Mutating a minibinder against an Rrf2 family regulator

The target was an Rrf2 family transcriptional regulator from Nitrospirota, possibly a single domain of it.

Target sequence: MNKFPIKVTYGIMATIELARQDGSVPLQAKVIAKRQGIPSRFIEQILQHLKQAGIVRSLRGAQGGYTLAQHPSQISLADLVNSMNGSVSEPPLKNLPANGHSESGQVPNALLSSIWQQVQEAEQAVLRVISIQKLAEQYQKLETQRGVMYHI

Starting binder sequence: GPSEIRRALRKADRAVDRAIKRLAKNADKNDPWAWAQLSMIQALKDRLAFIMAMLKFLDDDDEDDDEDDDDRRRRRRRRRRRRRRS

Predicted complex (target, then binder):
Amino acid sequence: MNKFPIKVTYGIMATIELARQDGSVPLQAKVIAKRQGIPSRFIEQILQHLKQAGIVRSLRGAQGGYTLAQHPSQISLADLVNSMNGSVSEPPLKNLPANGHSESGQVPNALLSSIWQQVQEAEQAVLRVISIQKLAEQYQKLETQRGVMYHI
Amino acid sequence: GPSEIRRALRKADRAVDRAIKRLAKNADKNDPWAWAQLSMIQALKDRLAFIMAMLKFLDDDDEDDDEDDDDRRRRRRRRRRRRRRS
């Protein structure tokens, strides 16, 4: 179901949590991890990657934590996924087995490169039009449904 | 826009399908290279399906559940047919 690498998935979930209050209220890493079920051993690494990418800011002090660096409507899923190297990419041809080439059934390298590029372009086109605000809204709809259905 | 995204998705999907068809037609099932190519192309097909499902899930114009709309239309047609024929 979820085809992103797990690190990217945790980054998306952390960013959704920060977006709940328009991204302006600082949250501590342990609070983000607890609310989104992110393993505590990963949350600081993930938030540091997001900070390095300019998606989140850190605030010092006793009332500090992390906020979004921009309004959630200004952060695309492409920004997030690309910052964590989660988009599809063509494998390097030099890493393919040299002993495995066969005339039968082989697809030319140019065709393989074209297919990877087309899939990559299609993925990026989708990711660019999905904002973190949109994701947070859809996630909140699911939580509302789950809260009604699961407290029995 | 949405038409550009759908066009890009269809183009990529057709390219993947052509590659699968070519590999399946020409593949020696005992050739490890053919299996590696097929596995890579199948992974791309699965990725496209995931992207398309994600886009569909996030589309707000699907707020009316298609299954609910179909059920309502079917129930309305059945009720009208009963009134007219009974």

Nothing here was measured, and every structure and outcome is a computed prediction.

The first candidate carried Q37E/L44Q/F57Y, all in the binder's second helix. Gln37 had hydrogen-bonded to the backbone of target Val107, Leu44 had rested on target Trp116 and Val119, and Phe57 on target Gln138 and Leu142. Predicted affinity decreased, and the starting design remained the running best. The complex could not be modelled reliably. Placing a polar glutamine against nonpolar side chains may have been costly, though any of the three mutations could have contributed.

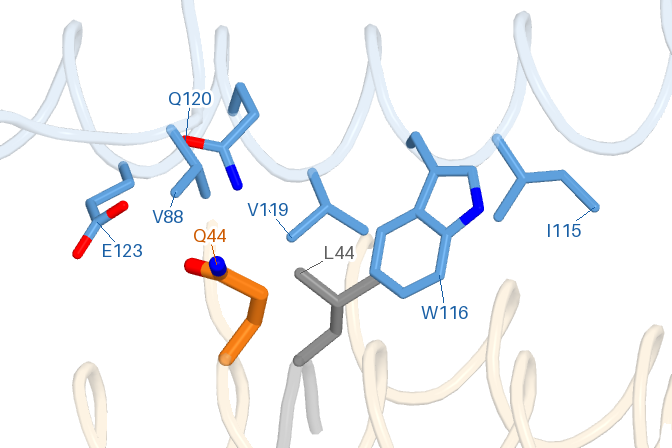
L44Q near target Trp116 and Val119, with the old side chain gray, the new one orange and target residues blue. The close-ups each come from a single predicted structure, whose polar contacts are dashed; some don't hold up in repeat predictions, and the text doesn't count them.

I51L altered a second-helix residue that lay against target Glu123 and Val126. Predicted affinity increased greatly, and this became the running best. Leu51 kept only the Glu123 contact, while elsewhere binder Asp62 gained a salt bridge to target Lys134 and some backbone hydrogen bonds disappeared. These contacts do not explain so large a gain. Leucine branches farther from the backbone than isoleucine and generally suits helices better, which may have helped.

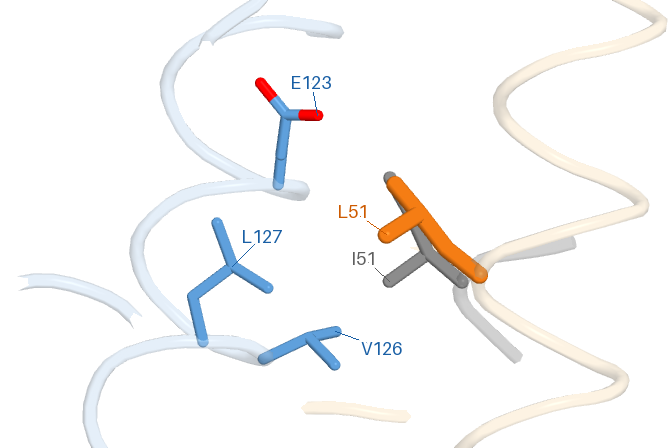
I51L beside target Glu123, Val126 and Leu127.

Next came L9H/R22K/F50W. In the first helix, Leu9 had touched target Ala122 and Val126, and Arg22 had met target Val107 and hydrogen-bonded to the Gln106 backbone. In the second, Phe50 had leaned on target Phe4. The combination was predicted to be neutral and was set aside. His9 and Lys22 only grazed the target, whereas Trp50 spread over target Asn2, Lys3 and Phe4 and hydrogen-bonded to the Asn2 backbone. Gains and losses may have cancelled.

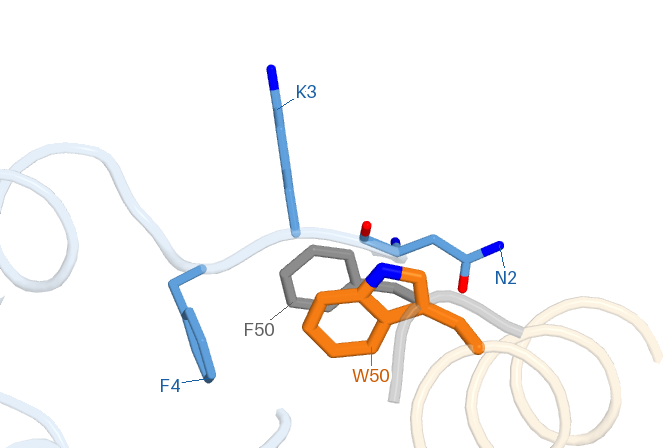
F50W with target Asn2, Lys3 and Phe4.

M54N replaced a second-helix methionine nestled against target Leu77 and Ile130. This candidate came out far behind in the prediction, with no dependable bound structure. Because the mutation stood alone, it showed that this position mattered. Asparagine is short and polar, so it probably could neither fill the hydrophobic site nor find partners for its amide there.

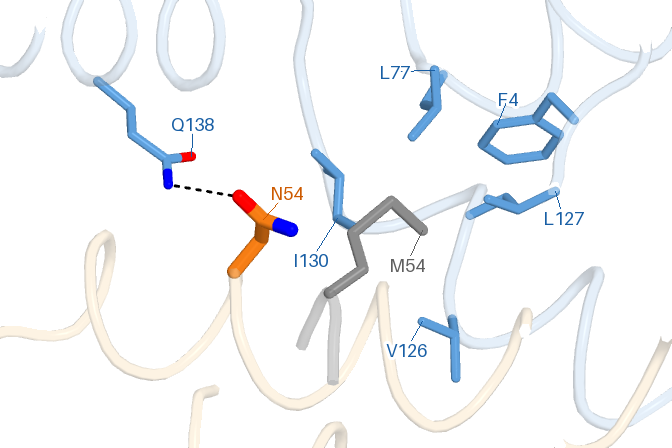
M54N among target Phe4, Leu77, Val126 and Ile130.

In M40F, the second-helix methionine being exchanged had touched Pro91 and Leu96 in a target loop. The mutation was predicted to be beneficial and joined Leu51 in the running best. Phe40 contacted target Pro92, Leu93, Leu112 and Trp116, and binder Gln37 recovered its hydrogen bond to the target Val107 backbone. A broad, rigid ring seemed well suited to the nonpolar surface between the target's loop and helix.

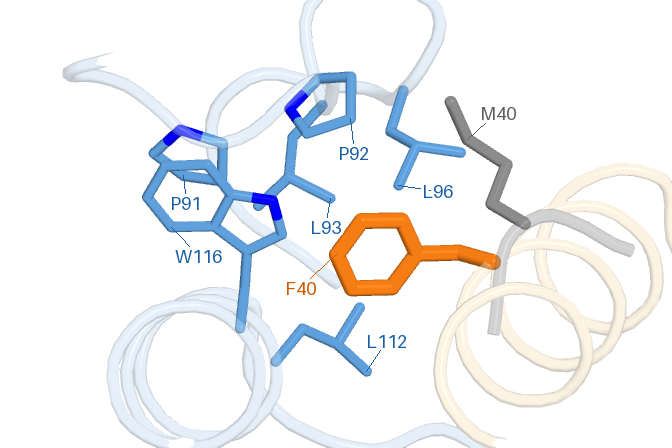
M40F with target Pro92, Leu93, Leu112 and Trp116.

N26S shortened a residue at the end of the first helix that had lain against target Gly105. Predicted affinity was essentially unchanged, so Asn26 stayed. Ser26 kept the contact and added a hydrogen bond to the Gly105 backbone. Such a bond may bring little when it merely replaces one to water.

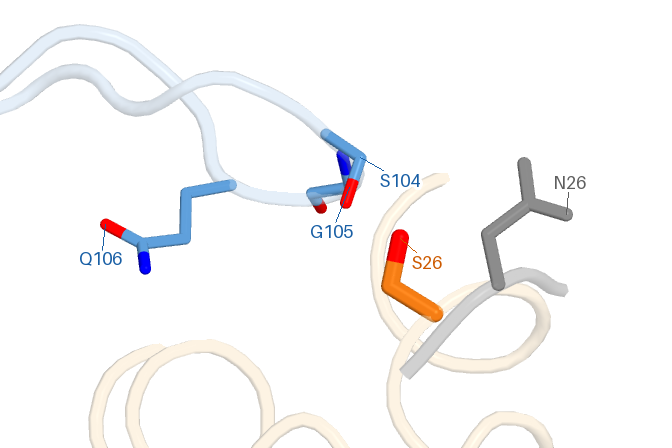
N26S next to target Ser104, Gly105 and Gln106.

A36E/Q37M changed neighbours in the second helix. Ala36 had touched target Leu96, while Gln37 had contacted target Gln106, Val107 and Leu112 and made its backbone hydrogen bond. The pair came out level in the prediction and was not kept. Glu36 met target Pro92 and hydrogen-bonded to Asn95, and Met37 retained only Leu112. The Gln37 hydrogen bond thus appeared dispensable, at least with Glu36 present.

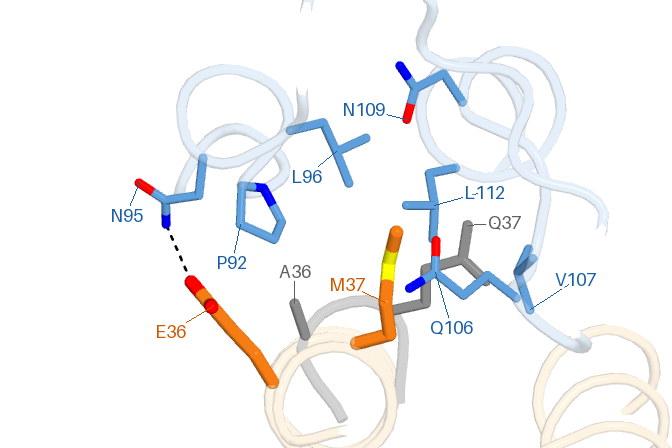
A36E/Q37M with target Pro92, Asn95, Val107 and Leu112.

R47L/F50G followed, also in the second helix. Arg47 had formed a salt bridge with target Glu123, and Phe50 had covered target Lys3 and Phe4. Predicted affinity decreased sharply, and no trustworthy binding arrangement emerged. The candidate gave up both a charge pair and an aromatic ring, and glycine tends to destabilize helices. Any of these could have been responsible.

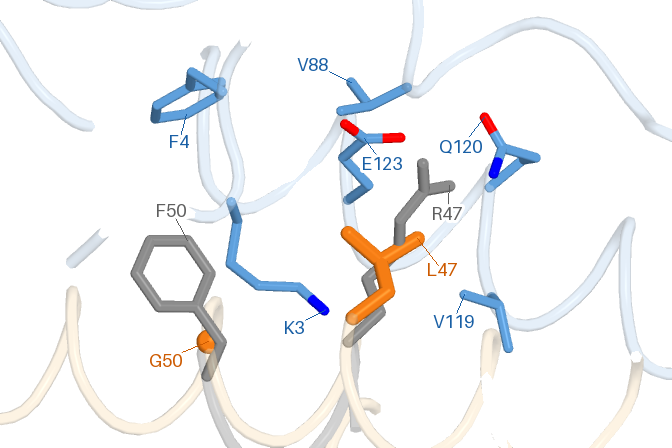
R47L/F50G near target Lys3, Phe4 and Glu123.

With A19T/L58M, each helix received a mutation. Ala19 had only brushed target Ile115, and Leu58 had sat against target Ile130, Lys134 and Gln138. The candidate came out ahead in the prediction, and both mutations entered the running best. Thr19 made firmer contact with Ile115, while Met58 kept leucine's partners and added target Leu135. Slightly longer reach at either site may have improved the fit.

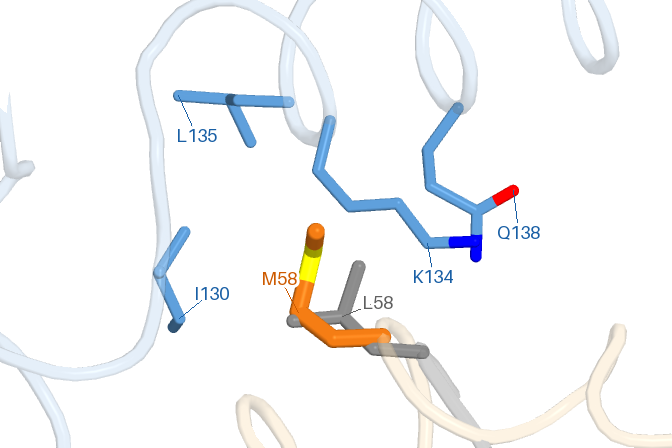
L58M with target Ile130, Lys134, Leu135 and Gln138.

L51A/M58G trimmed the second-helix leucine facing target Glu123 and the methionine lying across target Ile130, Lys134, Leu135 and Gln138. This was predicted to be deleterious. Ala51 still touched Glu123, but Gly58 was left with just a backbone hydrogen bond to Lys134. Lost nonpolar packing was a likely cause, though its division between the two positions was unclear.

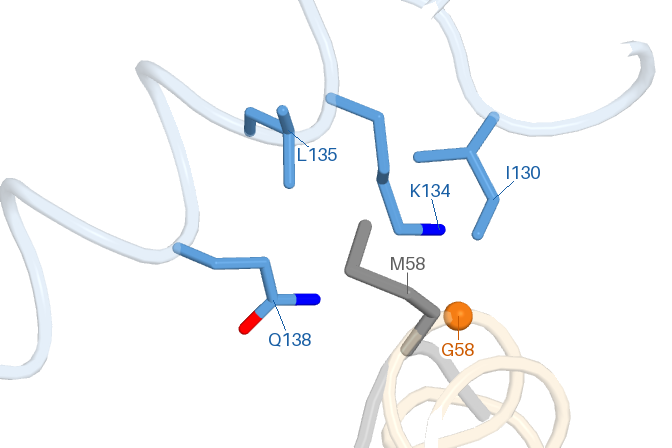
M58G beside target Ile130, Lys134, Leu135 and Gln138.

M58V revisited the same methionine, with the same target partners, on its own. Predicted affinity held steady, and Met58 was retained. Val58 still contacted Ile130 and Lys134, and binder Phe57 took over the contact with Leu135. Methionine itself therefore seemed unnecessary, since a smaller hydrophobic side chain could serve.

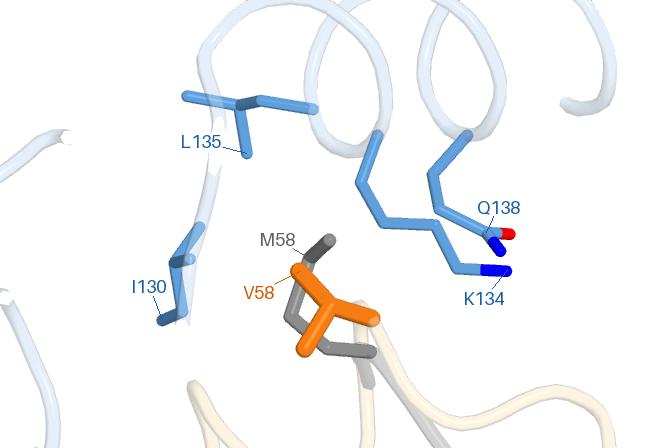
M58V with target Ile130, Lys134, Leu135 and Gln138.

Another candidate combined I5N/L9M/F40V. On the first helix, Ile5 had touched target Ala125, Val126 and Val129, and Leu9 had touched Ala122 and Val126. Phe40 had spanned target Pro92, Leu93, Leu96, Leu112 and Trp116. The candidate came out behind in the prediction. Met9 preserved its contacts, Asn5 lost Val129, and Val40 reached only target Pro91. Removing the ring plausibly hurt most, although the polar Asn5 may have shared the blame.

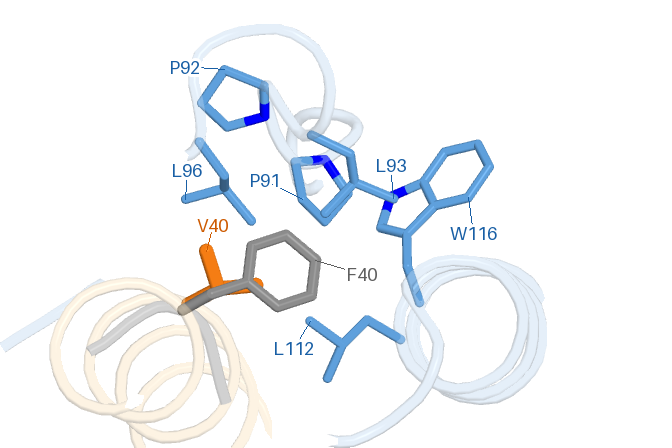
F40V amid target Pro91, Pro92, Leu93, Leu112 and Trp116.

D28R reversed a charge in the loop between the binder's helices, where Asp28 had skimmed target Ser104. The mutation was predicted to be neutral and was dropped. Arg28 found no lasting partner on the target, suggesting that this position lay too far out for its charge to matter.

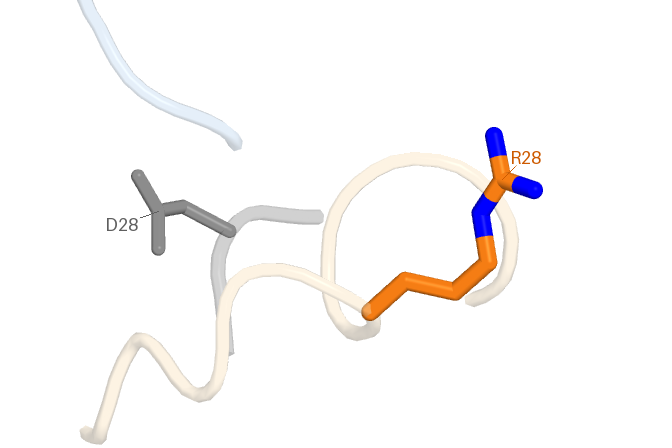
D28R, with the old binder laid onto the new pose and no target residue near enough to draw.

Then came P2Y/A12I/I41L. Pro2, near the binder's N-terminus, had made no consistent target contact. Ala12 in the first helix had touched target Gln118, and Ile41 in the second had touched target Ile115. Predicted affinity increased, and all three mutations passed into the running best. Tyr2 reached target Val129, Ile12 added Val119, and Leu41 switched to Leu112. Broader hydrophobic coverage of the target helix was a plausible reason, but no single mutation could be credited.

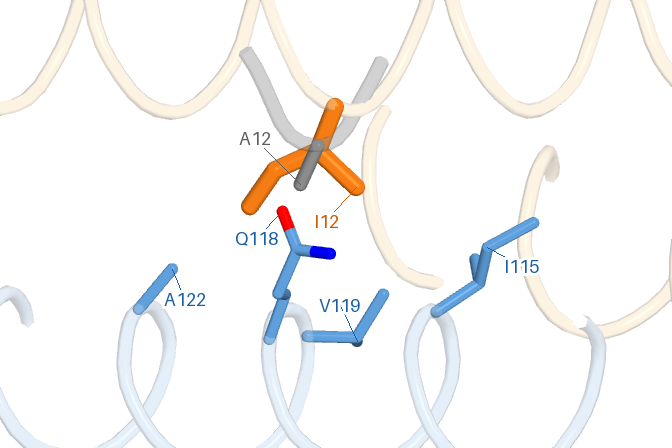
A12I facing target Ile115, Gln118, Val119 and Ala122.

L23I/A27Q involved the end of the first helix and the adjoining loop. Leu23 had contacted target Gln106 and Val107, and Ala27 had lightly touched Ser104 and Gly105. The candidate came out even in the prediction and went no further. Ile23 held on to Val107, and Gln27 scarcely met Gly105. This edge of the interface appeared tolerant.

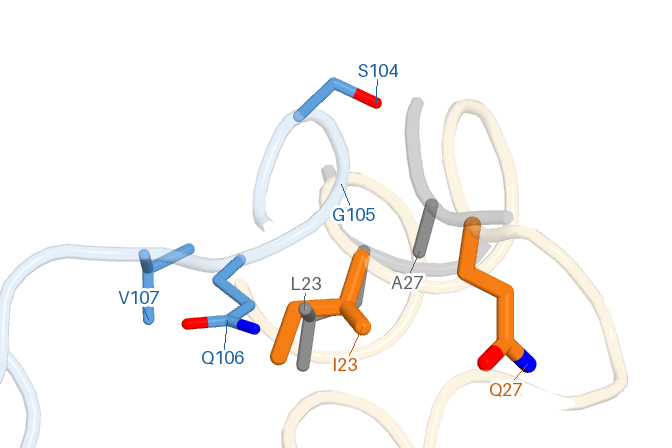
L23I/A27Q along target Ser104, Gly105, Gln106 and Val107.

I12V took one carbon from the first-helix isoleucine resting on target Gln118 and Val119. Predicted affinity was about the same, and Ile12 remained. Valine kept both contacts, so either branched hydrophobic residue seemed adequate.

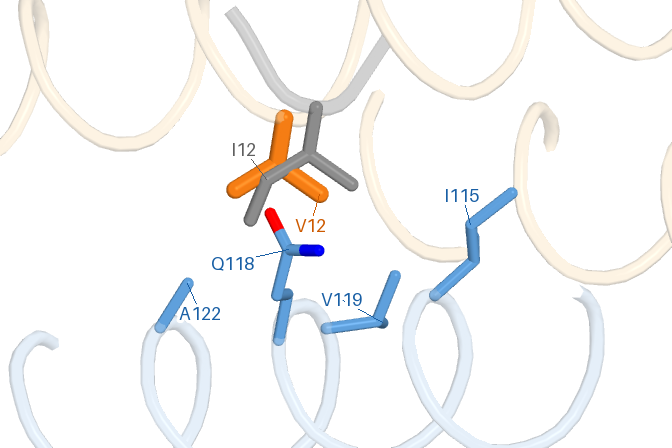
I12V with target Gln118 and Val119.

A27D put a negative charge on the binder loop, where alanine had made glancing contact with target Ser104 and Gly105. It was predicted to be neutral and was not adopted. Asp27 had no stable target contact and probably faced solvent.

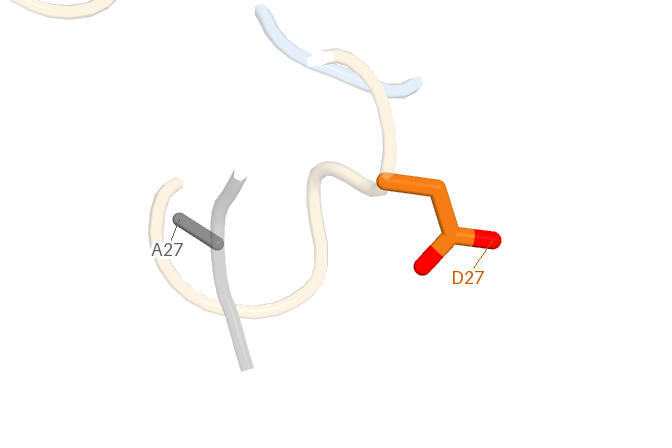
A27D, with the old binder superimposed on the new pose and no target residue close enough to show.

I12K/F40L/L55Y touched both helices. Ile12 had lain on target Gln118 and Val119, Phe40 on target Pro92, Leu93, Leu112 and Trp116, and Leu55 on target Val126. The set was predicted to be strongly deleterious, and the binder could not be placed with confidence. A charge beside Val119, the missing ring at position 40 and crowding by Tyr55 were all possible causes that this candidate could not separate.

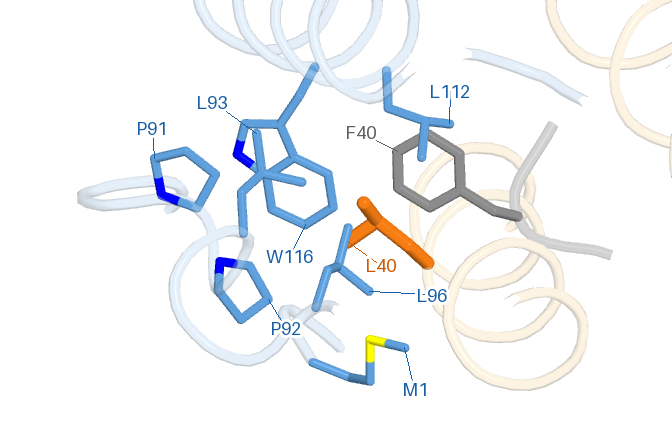
F40L near target Pro92, Leu93, Leu112 and Trp116.

L48F/F50E changed the middle of the second helix. Leu48 had rested on target Val119, and Phe50 on target Asn2, Lys3, Phe4 and Ile152. Predicted affinity decreased. Phe48, despite its size, hardly reached Val119, and Glu50 kept only Lys3. Glutamate was probably a poor substitute for a ring against Phe4 and Ile152, though Phe48 may also have fitted badly.

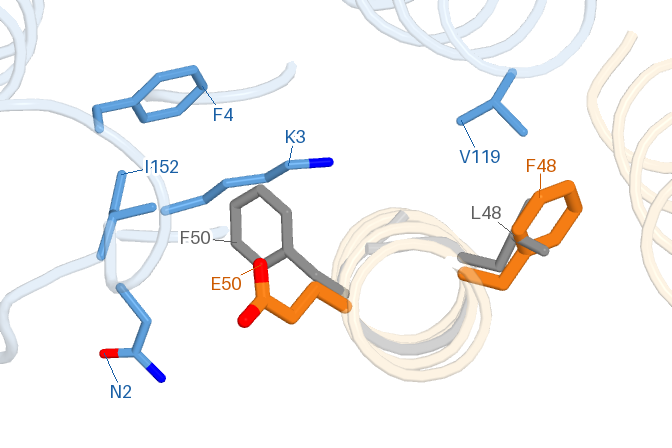
L48F/F50E with target Lys3, Phe4, Val119 and Ile152.

The best design overall carried P2Y/A12I/A19T/M40F/I41L/I51L/L58M. It came out far ahead of the starting design in the prediction, with a confidently modelled interface.

Final binder sequence: GYSEIRRALRKIDRAVDRTIKRLAKNADKNDPWAWAQLSFLQALKDRLAFLMAMLKFMDDDDEDDDEDDDDRRRRRRRRRRRRRRS

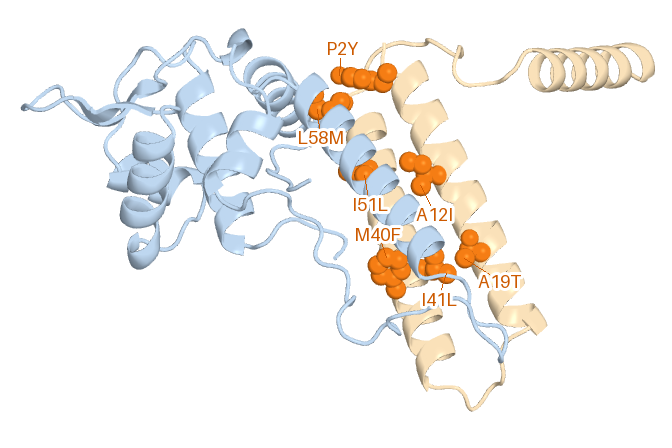
The final complex, with the target pale blue, the binder pale orange and side chains that differ from the start as orange spheres.

The predictions favored a mostly hydrophobic binding face, carried chiefly by the binder's second helix. Single mutations gave the clearest guidance: leucine at 51 by target Glu123 and Val126, phenylalanine at 40 against target Pro92, Leu93, Leu112 and Trp116, and methionine rather than a short polar residue at 54, by target Phe4 and Ile130. Methionine and valine served about equally at binder position 58, as did isoleucine and valine at 12.

Combined mutations offered weaker support for an aromatic ring at binder position 50 over target Phe4, Arg47 paired with target Glu123, and leucines at 44, 48 and 55 along target Trp116, Val119 and Val126. Binder Tyr2, Thr19 and Leu41 belonged to favorable combinations but were never tested alone.

The predictions argued against putting polar or charged residues on the target's nonpolar patches, cutting packed side chains down to glycine, or giving up the rings at binder positions 40 and 50. Mutations at binder positions 23 and 26 to 28 made little predicted difference, even when they added a hydrogen bond or a charge.